A binder at this site must cover exposed hydrophobic side chains while accommodating the positively charged lysines and arginine beside them, on a surface made of both helix and strand. The target is ferrous iron transport protein A from Eubacteriales, and the binder is an antibody Fv.

Target sequence: MPLFKAKPGYTGHIKAVSGNEKIRKFLFTLGCSEGEEITLISILANNYIISVKESRYAIDGKMAKAIEIA

Starting design: VH: EVQLVQSGAEVKKPGSSVKVSCKASGGIFEDYTISWVRQAPGQGLEWMGVIIILIDTTNYAQKFQGRVTITADESTSTAYMELSSLRSEDTAVYYCARGPINRGEGAFLYWGQGTLVTVSS VL: NFMLTQPHSVSESPGKTVTISCTRSSGSIESKLLQWYQQRPGSAPTTVIYEGSNRASGVPDRFSGSIDSSSNSASLTISGLKTEDEADYYCQSYDLSLRSAVFGGGTKLTVL

Structure prediction before any mutation:
């Protein structure tokens, strides 16, 4: 399922990253690649606060839809 | 070496608009985020907004929502900030600054030289 | 949305140590989200400390940053003060919920 549908507190591994070349490059730059552990910390005002490789990022729903989780 | 060079000073009348440019050199332009930060005379730094160039996504401070537009032209490696409906309170030095590709961490490591915008009748 | 509060001014003599505080009004202060900048008169800001305690390239060891979770504050400490350290200092953090940067009000450091 996409990360966009997960609830806050989810921790798991990224199954795949979808989207066009620029979306994928952006997410890979954050460390969001297949097999990486990801935590959805919170969803605030349409922002998905995530943790990857022990760093926090705010991504929008479009980016959260591109991250496939278990 | 990353370098940010801004357009020259401007004098504007209340109610008009200003568009400041920020030409980047060094590194890969689409890997930048460019923030705009202003500083009124004798005052502190005030963040206005950001563009994530790679995904063409902007976010603006609530104070400027509806008046500010930040854009980028990848072919010229240039970012722009346009502020409309100018008032005397908008008199400030406007800086562009390169931020990290992610918006959650890191510093503004490179700054433009600043552009003085004076709004007077 | 939160504020970062700094003292308006601090002063100290050459060779001494000064600490500039930066207190976050709501939500927990986090080192990964906390930066310090120096701005000399007429110049653009330059990075001193990033991510709480890391010195930017070229910044002397006498500059250090720290976080105190109990007071929800960060500190910039400058030891061995030199007259060239006279500048304005700003802390900065990120509001992840608004995807925005927040600057402190700034602190004028005077070296007497």
């Amino acid at each position: 399922m996409p990360l966009f549908k997960a609830k806050p507190g989810y921790t798991g591994h990224i199954k795949a990253v979808s989207g066009n070349e620029k979306i994928r490059k952006f997410l890979f730059t954050l460390g969001c690649s297949e097999g990486e552990e990801i935590t959805l910390i919170s969803i605030l005002a349409n922002n998905y606060i995530i943790s990857v490789k022990e760093s926090r990022y705010a991504i929008d729903g479009k980016m959260a839809k591109a991250i496939e989780i278990a | 070496e990353v370098q940010l060079v801004q357009s020259g000073a401007e004098v504007k009348k209340p109610g008009s608009s200003v568009k400041v440019s920020c030409k980047a050199s060094g590194g890969i332009f689409e890997d930048y985020t460019i923030s705009w930060v202003r500083q009124a005379p004798g005052q502190g730094l005030e963040w206005m907004g950001v563009i994530i160039i790679l995904i063409d996504t902007t976010n603006y401070a609530q104070k400027f929502q509806g008046r500010v537009t930040i854009t980028a032209d990848e072919s010229t490696s240039t970012a722009y900030m346009e502020l409309s409906s100018l008032r005397s309170e908008d008199t400030a030095v406007y800086y562009c600054a390169r931020g990290p590709i992610n918006r959650g961490e890191g510093a503004f490591l490179y700054w433009g030289q600043g552009t003085l915008v004076t709004v007077s009748s | 949305n939160f504020m970062l509060t700094q003292p308006h001014s601090v002063s100290e003599s050459p060779g001494k140590t000064v600490t500039i505080s930066c207190t976050r009004s709501s939500g927990s202060i986090e080192s990964k989200l906390l930066q310090w900048y120096q701005q000399r008169p007429g110049s653009a800001p330059t990075t001193v400390i990033y991510e709480g305690s890391n010195r930017a390239s070229g910044v002397p060891d006498r500059f250090s940053g720290s976080i105190d979770s109990s007071s929800n504050s960060a500190s910039l400490t400058i030891s061995g003060l030199k007259t060239e350290d006279e500048a304005d200092y700003y802390c900065q953090s990120y509001d992840l919920s608004l995807r925005s940067a927040v600057f402190g009000g700034g602190t004028k450091l005077t070296v007497l």

Binder residues are marked HC (heavy chain) or LC (light chain), unmarked residues belong to the target, and numbering is sequential along each chain. All structures and binding changes here come from computation, with nothing measured at the bench. Each step is made on the best design so far, the baseline, and compared with it.

## Step 1: Three isoleucines

What happens with HC I to V at position 52, I to W at position 55 and I to F at position 101?

The combination is predicted to be severely damaging. All three isoleucines lie against the helical F26, with HC I55 also reaching M63 and HC I101 reaching T29. The variant cannot be placed reliably. Added rings may crowd F26, but no single replacement can be blamed.

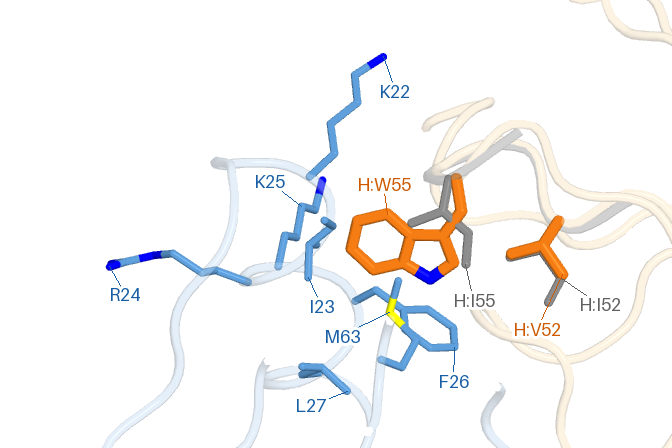
HC positions 52 (I to V) and 55 (I to W) are overlaid on the earlier pose near F26 and M63, with old side chains gray, new ones orange and target residues blue. Throughout, dashed lines are the polar contacts of just the one model drawn; the text goes by what most predictions agree on, which may be fewer bonds.

## Step 2: Three glutamates

How does the design fare with HC E to W at position 30, HC E to T at position 105 and LC E to S at position 30?

Heavy damage is predicted. The baseline glutamates supply salt bridges to K25 and R56, plus hydrogen bonds to S55 and the R56 backbone. The variant has no trustworthy pose, plausibly because it offers this basic surface less negative charge.

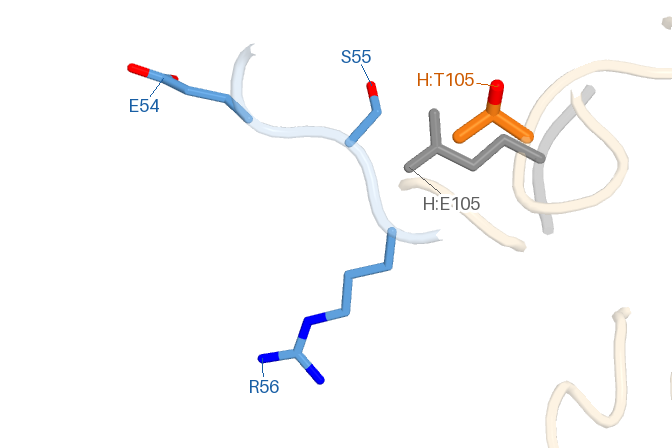
HC E to T at position 105 is shown with E54, S55 and R56.

## Step 3: Two aromatic rings

What follows from HC L to W at position 54 and N to F at position 102?

This pair is predicted to be highly damaging. HC L54 normally nestles among K22, K25 and F26, while HC N102 meets L30 and Y57. Larger rings may not fit, though the new arrangement is too uncertain to show it.

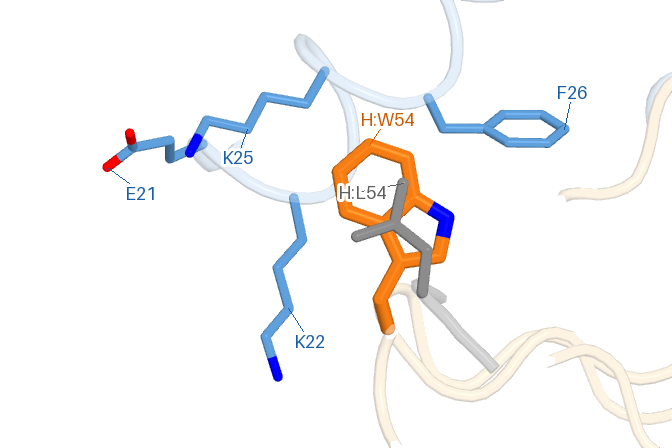
HC L to W at position 54 appears beside K22, K25 and F26.

## Step 4: Threonine in CDR-H1

What does HC D to T at position 31 do alone?

It is predicted to be strongly damaging. HC D31 forms a salt bridge with K25, and with threonine no dependable pose emerges. Threonine is similar in size but neutral, so this isolated replacement suggests that the charge pair anchors the binder.

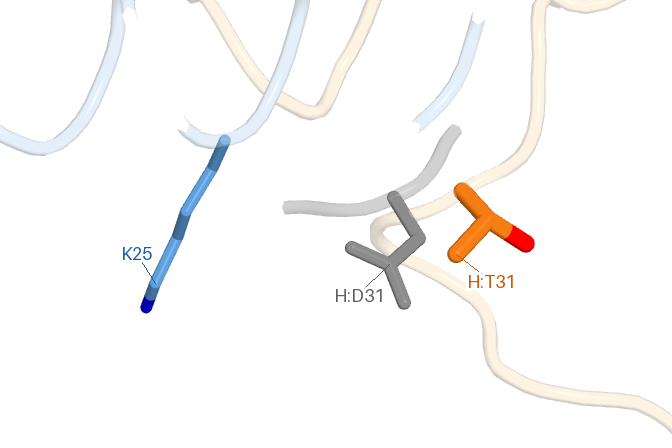
HC D to T at position 31 is drawn with K25.

## Step 5: Neighbouring acids

What about HC E to R at position 30 with D to S at position 31?

The prediction is again severely damaging. Both acids pair with K25 in the baseline. The variant's placement is unresolved, but losing HC D31 and bringing a positive charge near the lysine could each contribute.

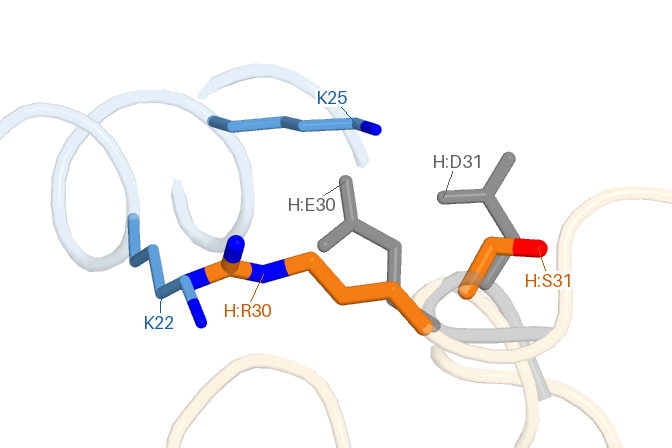
HC positions 30 (E to R) and 31 (D to S) are overlaid on the earlier pose near K22 and K25.

## Step 6: Two tryptophans

How do HC L to W at position 54 and G to W at position 104 perform?

They are predicted to be very damaging. HC L54 rests on the helix and HC G104 grazes R56, whereas the tryptophan variant finds no convincing pose. Step 3 shares HC W54, which makes crowding there a suspect, although neither step isolates it.

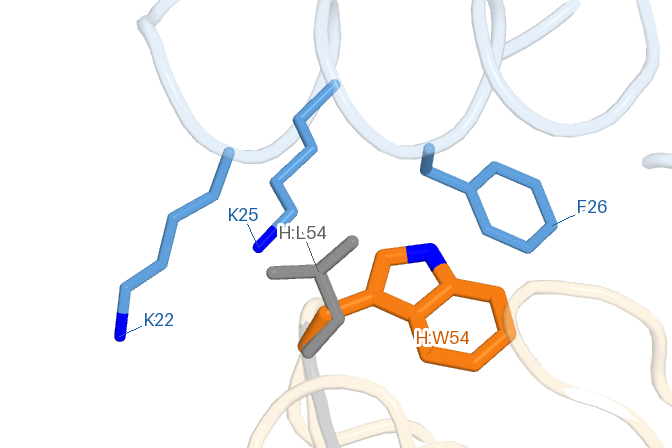
HC L to W at position 54 is shown against K22, K25 and F26.

## Step 7: Hydroxyl groups

What comes of HC E to Y at position 30, I to S at position 101 and N to Y at position 102?

Together they are predicted to be greatly damaging. The new contacts cannot be read reliably. Chemically, the set removes a charged partner of K25, shrinks the hydrophobic cover on F26 and T29, and adds bulk near L30 and Y57.

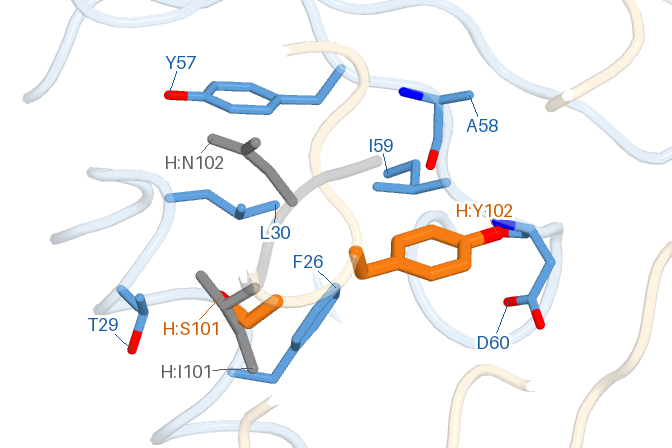
HC positions 101 (I to S) and 102 (N to Y) appear with F26, T29, L30 and Y57.

## Step 8: Same charges, different shapes

What is the effect of HC E to D at position 105 and LC R to K at position 99?

Both together are predicted to be tolerated, and the baseline stays. The shorter HC D105 loses its predecessor's hydrogen bonds and only brushes Y57. LC K99 still lies against N47 and A58 but lacks arginine's hydrogen bond to N47. A new bond from the LC L96 backbone to N47 may compensate.

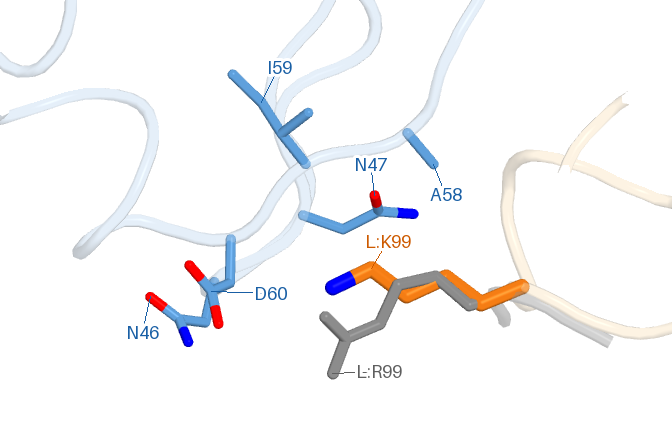
LC R to K at position 99 is drawn near N47, A58 and D60.

## Step 9: Aspartates and a valine

Where do HC E to D at position 30, N to V at position 102 and E to D at position 105 lead?

The result is predicted to be damaging. HC D30 loses the bridge to K25, HC V102 trades L30 and Y57 for a glancing contact with F26, and HC D105 lacks the glutamate's hydrogen bonds. Since step 8 accommodates HC D105, suspicion leans toward the other replacements.

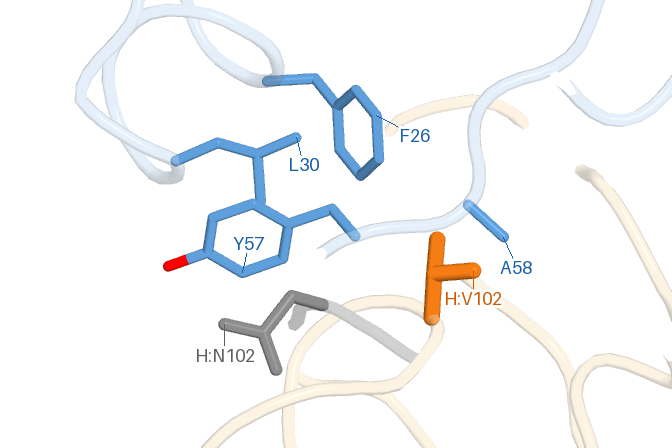
HC N to V at position 102 is shown with F26, L30 and Y57.

## Step 10: Lysine and leucine in CDR-H3

How does the site respond to HC I to K at position 101 and N to L at position 102?

A strongly damaging effect is predicted. Lysine puts a charge where isoleucine covers F26 and T29, and leucine removes the amide beside L30 and Y57. Burying a charge could be costly, but there is no reliable pose to confirm this.

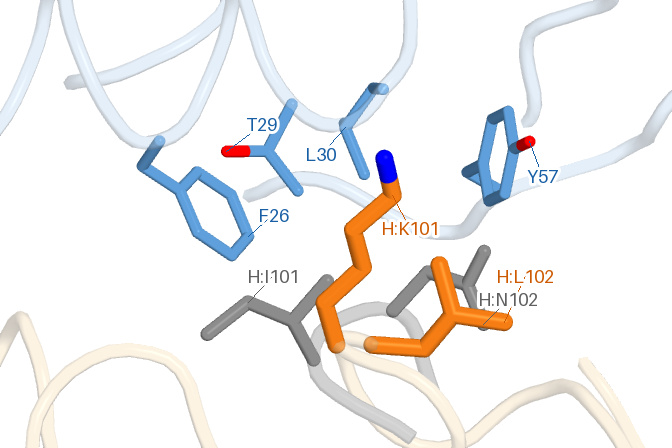
HC positions 101 (I to K) and 102 (N to L) appear beside F26, T29, L30 and Y57.

## Step 11: CDR-H1 and CDR-H3

What happens with HC I to T at position 28 and E to D at position 105?

This pair is predicted to be advantageous and becomes the baseline. HC position 28 has no lasting target contact before or after. HC D105 gives up the hydrogen bonds to S55 and R56, HC N102 loosens from Y57, and the LC L96 backbone gains a bond to N47. That bond also appears in step 8, so the contacts do not explain the gain.

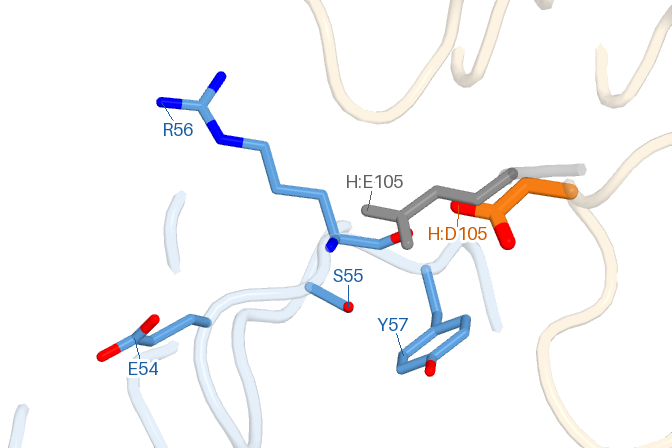
HC E to D at position 105 is drawn with S55, R56 and Y57.

## Step 12: Tyrosine and lysine in CDR-H3

What do HC I to Y at position 101 and N to K at position 102 bring?

They are predicted to be damaging. The old pair lightly touches F26, T29, L30 and Y57, while the new pair reaches only T29. The bond from LC L96 to N47 also disappears, and either loss may matter.

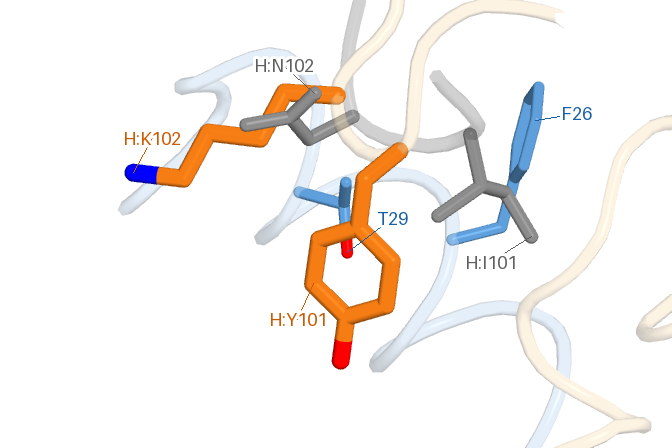
HC positions 101 (I to Y) and 102 (N to K) are shown near F26 and T29.

## Step 13: Lysine in CDR-L1

How does LC S to K at position 28 fare?

The replacement is predicted to be tolerated and is not kept. Neither side chain settles against the target, which probably explains the indifference.

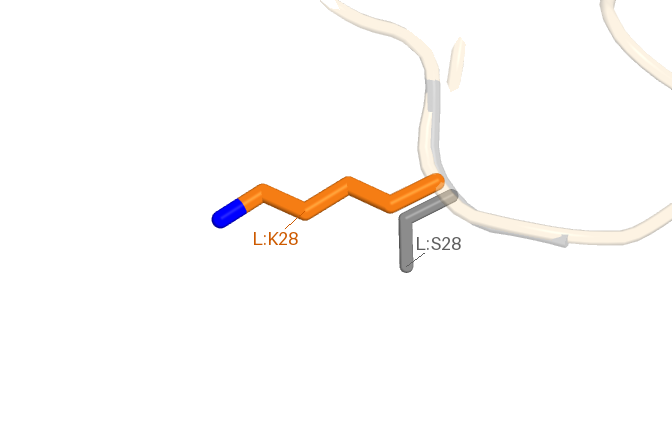
LC S to K at position 28 is shown with no target residue close enough to draw.

## Step 14: Three loops

What follows from HC D to E at position 105, LC L to E at position 33 and LC A to P at position 56?

The set is predicted to be advantageous, and all three enter the baseline. The restored HC E105 hydrogen-bonds to S55 and rests against Y57. Unlike the leucine, LC E33 engages R56, forming a salt bridge as LC E30 loses its own. LC K32 gains a hydrogen bond to S55, HC N102 returns to Y57, and LC position 56 remains without steady contact. Better polar pairing along the strand is a plausible cause, though no replacement is isolated.

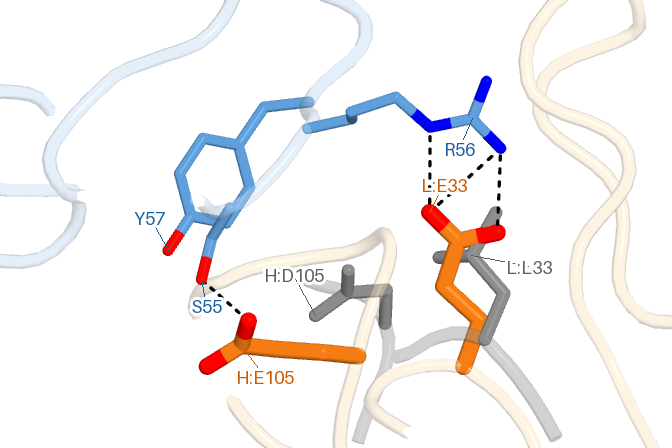
HC position 105 (D to E) and LC position 33 (L to E) appear with S55, R56 and Y57.

## Step 15: Glycine in CDR-L3

What does LC S to G at position 97 change?

It is predicted to be tolerated, leaving the baseline as it is. Both residues hydrogen-bond to N47 through their backbone, so the serine side chain appears dispensable.

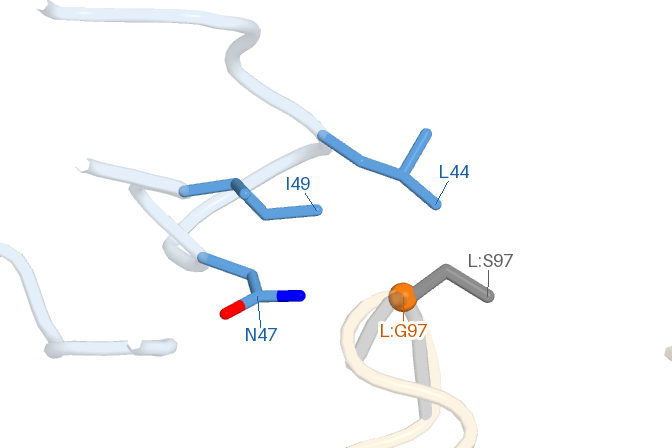
LC S to G at position 97 is drawn near L44, N47 and I49.

## Step 16: Threonine in CDR-H3

What is the effect of HC A to T at position 107?

An advantageous effect is predicted, and the threonine is carried forward. Neither residue holds a target contact, but HC R103 now hydrogen-bonds to the R56 backbone and lies against Y57. Meanwhile, the bridges from HC E30 to K25 and HC E74 to K22 are lost, along with HC I101's packing against F26. The branched side chain may act indirectly by reshaping the loop.

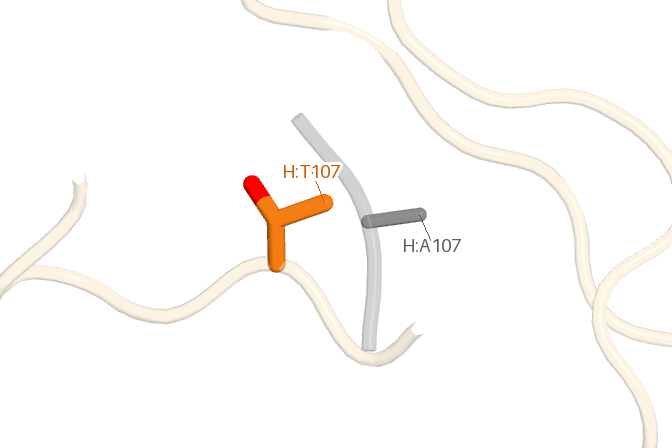
HC A to T at position 107 is shown with no target residue in drawing range.

## Step 17: CDR-H3 and CDR-L1

What comes of HC R to K at position 103, HC T to I at position 107 and LC E to L at position 33?

The trio is predicted to be damaging. HC K103 loses the bond to the R56 backbone and only skims Y57, while LC L33 cannot bridge to R56. LC R99 also lets go of N46. Salt bridges return at HC E30 and LC E30, apparently without making up the difference. HC position 107 still has no steady target contact.

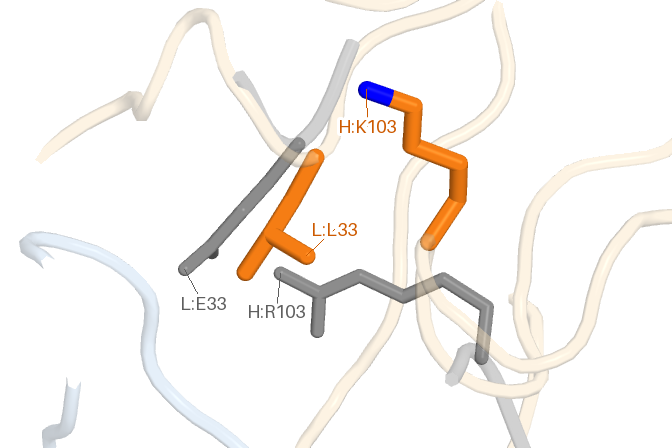
HC position 103 (R to K) and LC position 33 (E to L) are shown with the old binder overlaid on the new pose and no target residue near enough to draw.

## Step 18: CDR-H3 and CDR-L3

How do HC R to K at position 103 and LC S to A at position 100 perform?

They are predicted to be tolerated, so the baseline stands. HC K103 leaves R56 and Y57, and LC position 100 has no stable contact either way. HC N102 loosens from Y57 and LC L96 from N47, but the helix contacts lost in step 16 return and may compensate. The damage in step 17 therefore probably involves its other replacements.

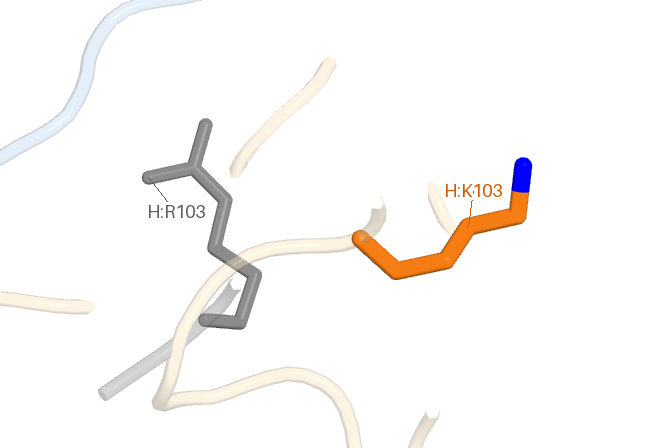
HC R to K at position 103 is shown with the old binder overlaid on the new pose and no target residue within drawing range.

## What the target asks of a binder

The best design overall comes from step 16 and is predicted to be far better than the start. It carries HC I to T at position 28, HC A to T at position 107, LC L to E at position 33 and LC A to P at position 56.

Final design: VH: EVQLVQSGAEVKKPGSSVKVSCKASGGTFEDYTISWVRQAPGQGLEWMGVIIILIDTTNYAQKFQGRVTITADESTSTAYMELSSLRSEDTAVYYCARGPINRGEGTFLYWGQGTLVTVSS VL: NFMLTQPHSVSESPGKTVTISCTRSSGSIESKELQWYQQRPGSAPTTVIYEGSNRPSGVPDRFSGSIDSSSNSASLTISGLKTEDEADYYCQSYDLSLRSAVFGGGTKLTVL

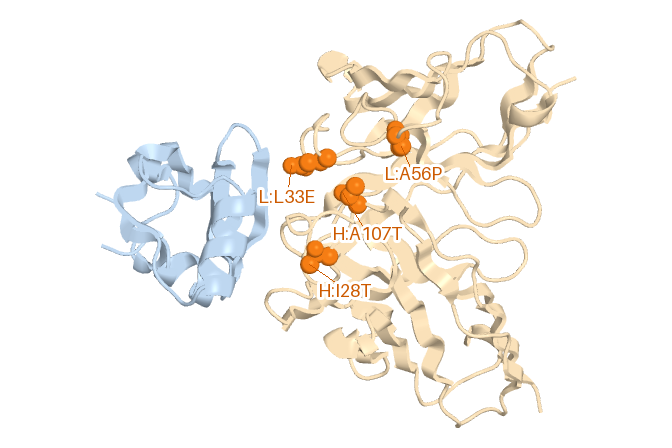
The whole final complex is shown with the target pale blue, the binder pale orange and side chains that differ from the start as orange spheres.

On the helix, the predictions favor an acid at HC position 31 facing K25, and aliphatic side chains at HC positions 52, 54, 55 and 101 covering F26 and T29. Of these, only the acid is tested alone.

Along the strands, they favor a small amide at HC position 102 beside Y57 and an acid at LC position 33 facing R56, although the like-charged LC R24 remains close by. LC L96 covers I49, R56 and A58, while the CDR-L3 backbone and LC R99 hydrogen-bond to N47. HC R103 meets R56 and Y57, but variants with lysine there or at LC position 99 are tolerated. Threonine is favored at HC position 107 despite lacking a steady contact.

The predictions argue against removing the acid at HC position 31 and, on the evidence of combined replacements, against large rings around F26 or aromatic and basic side chains at HC positions 101 and 102.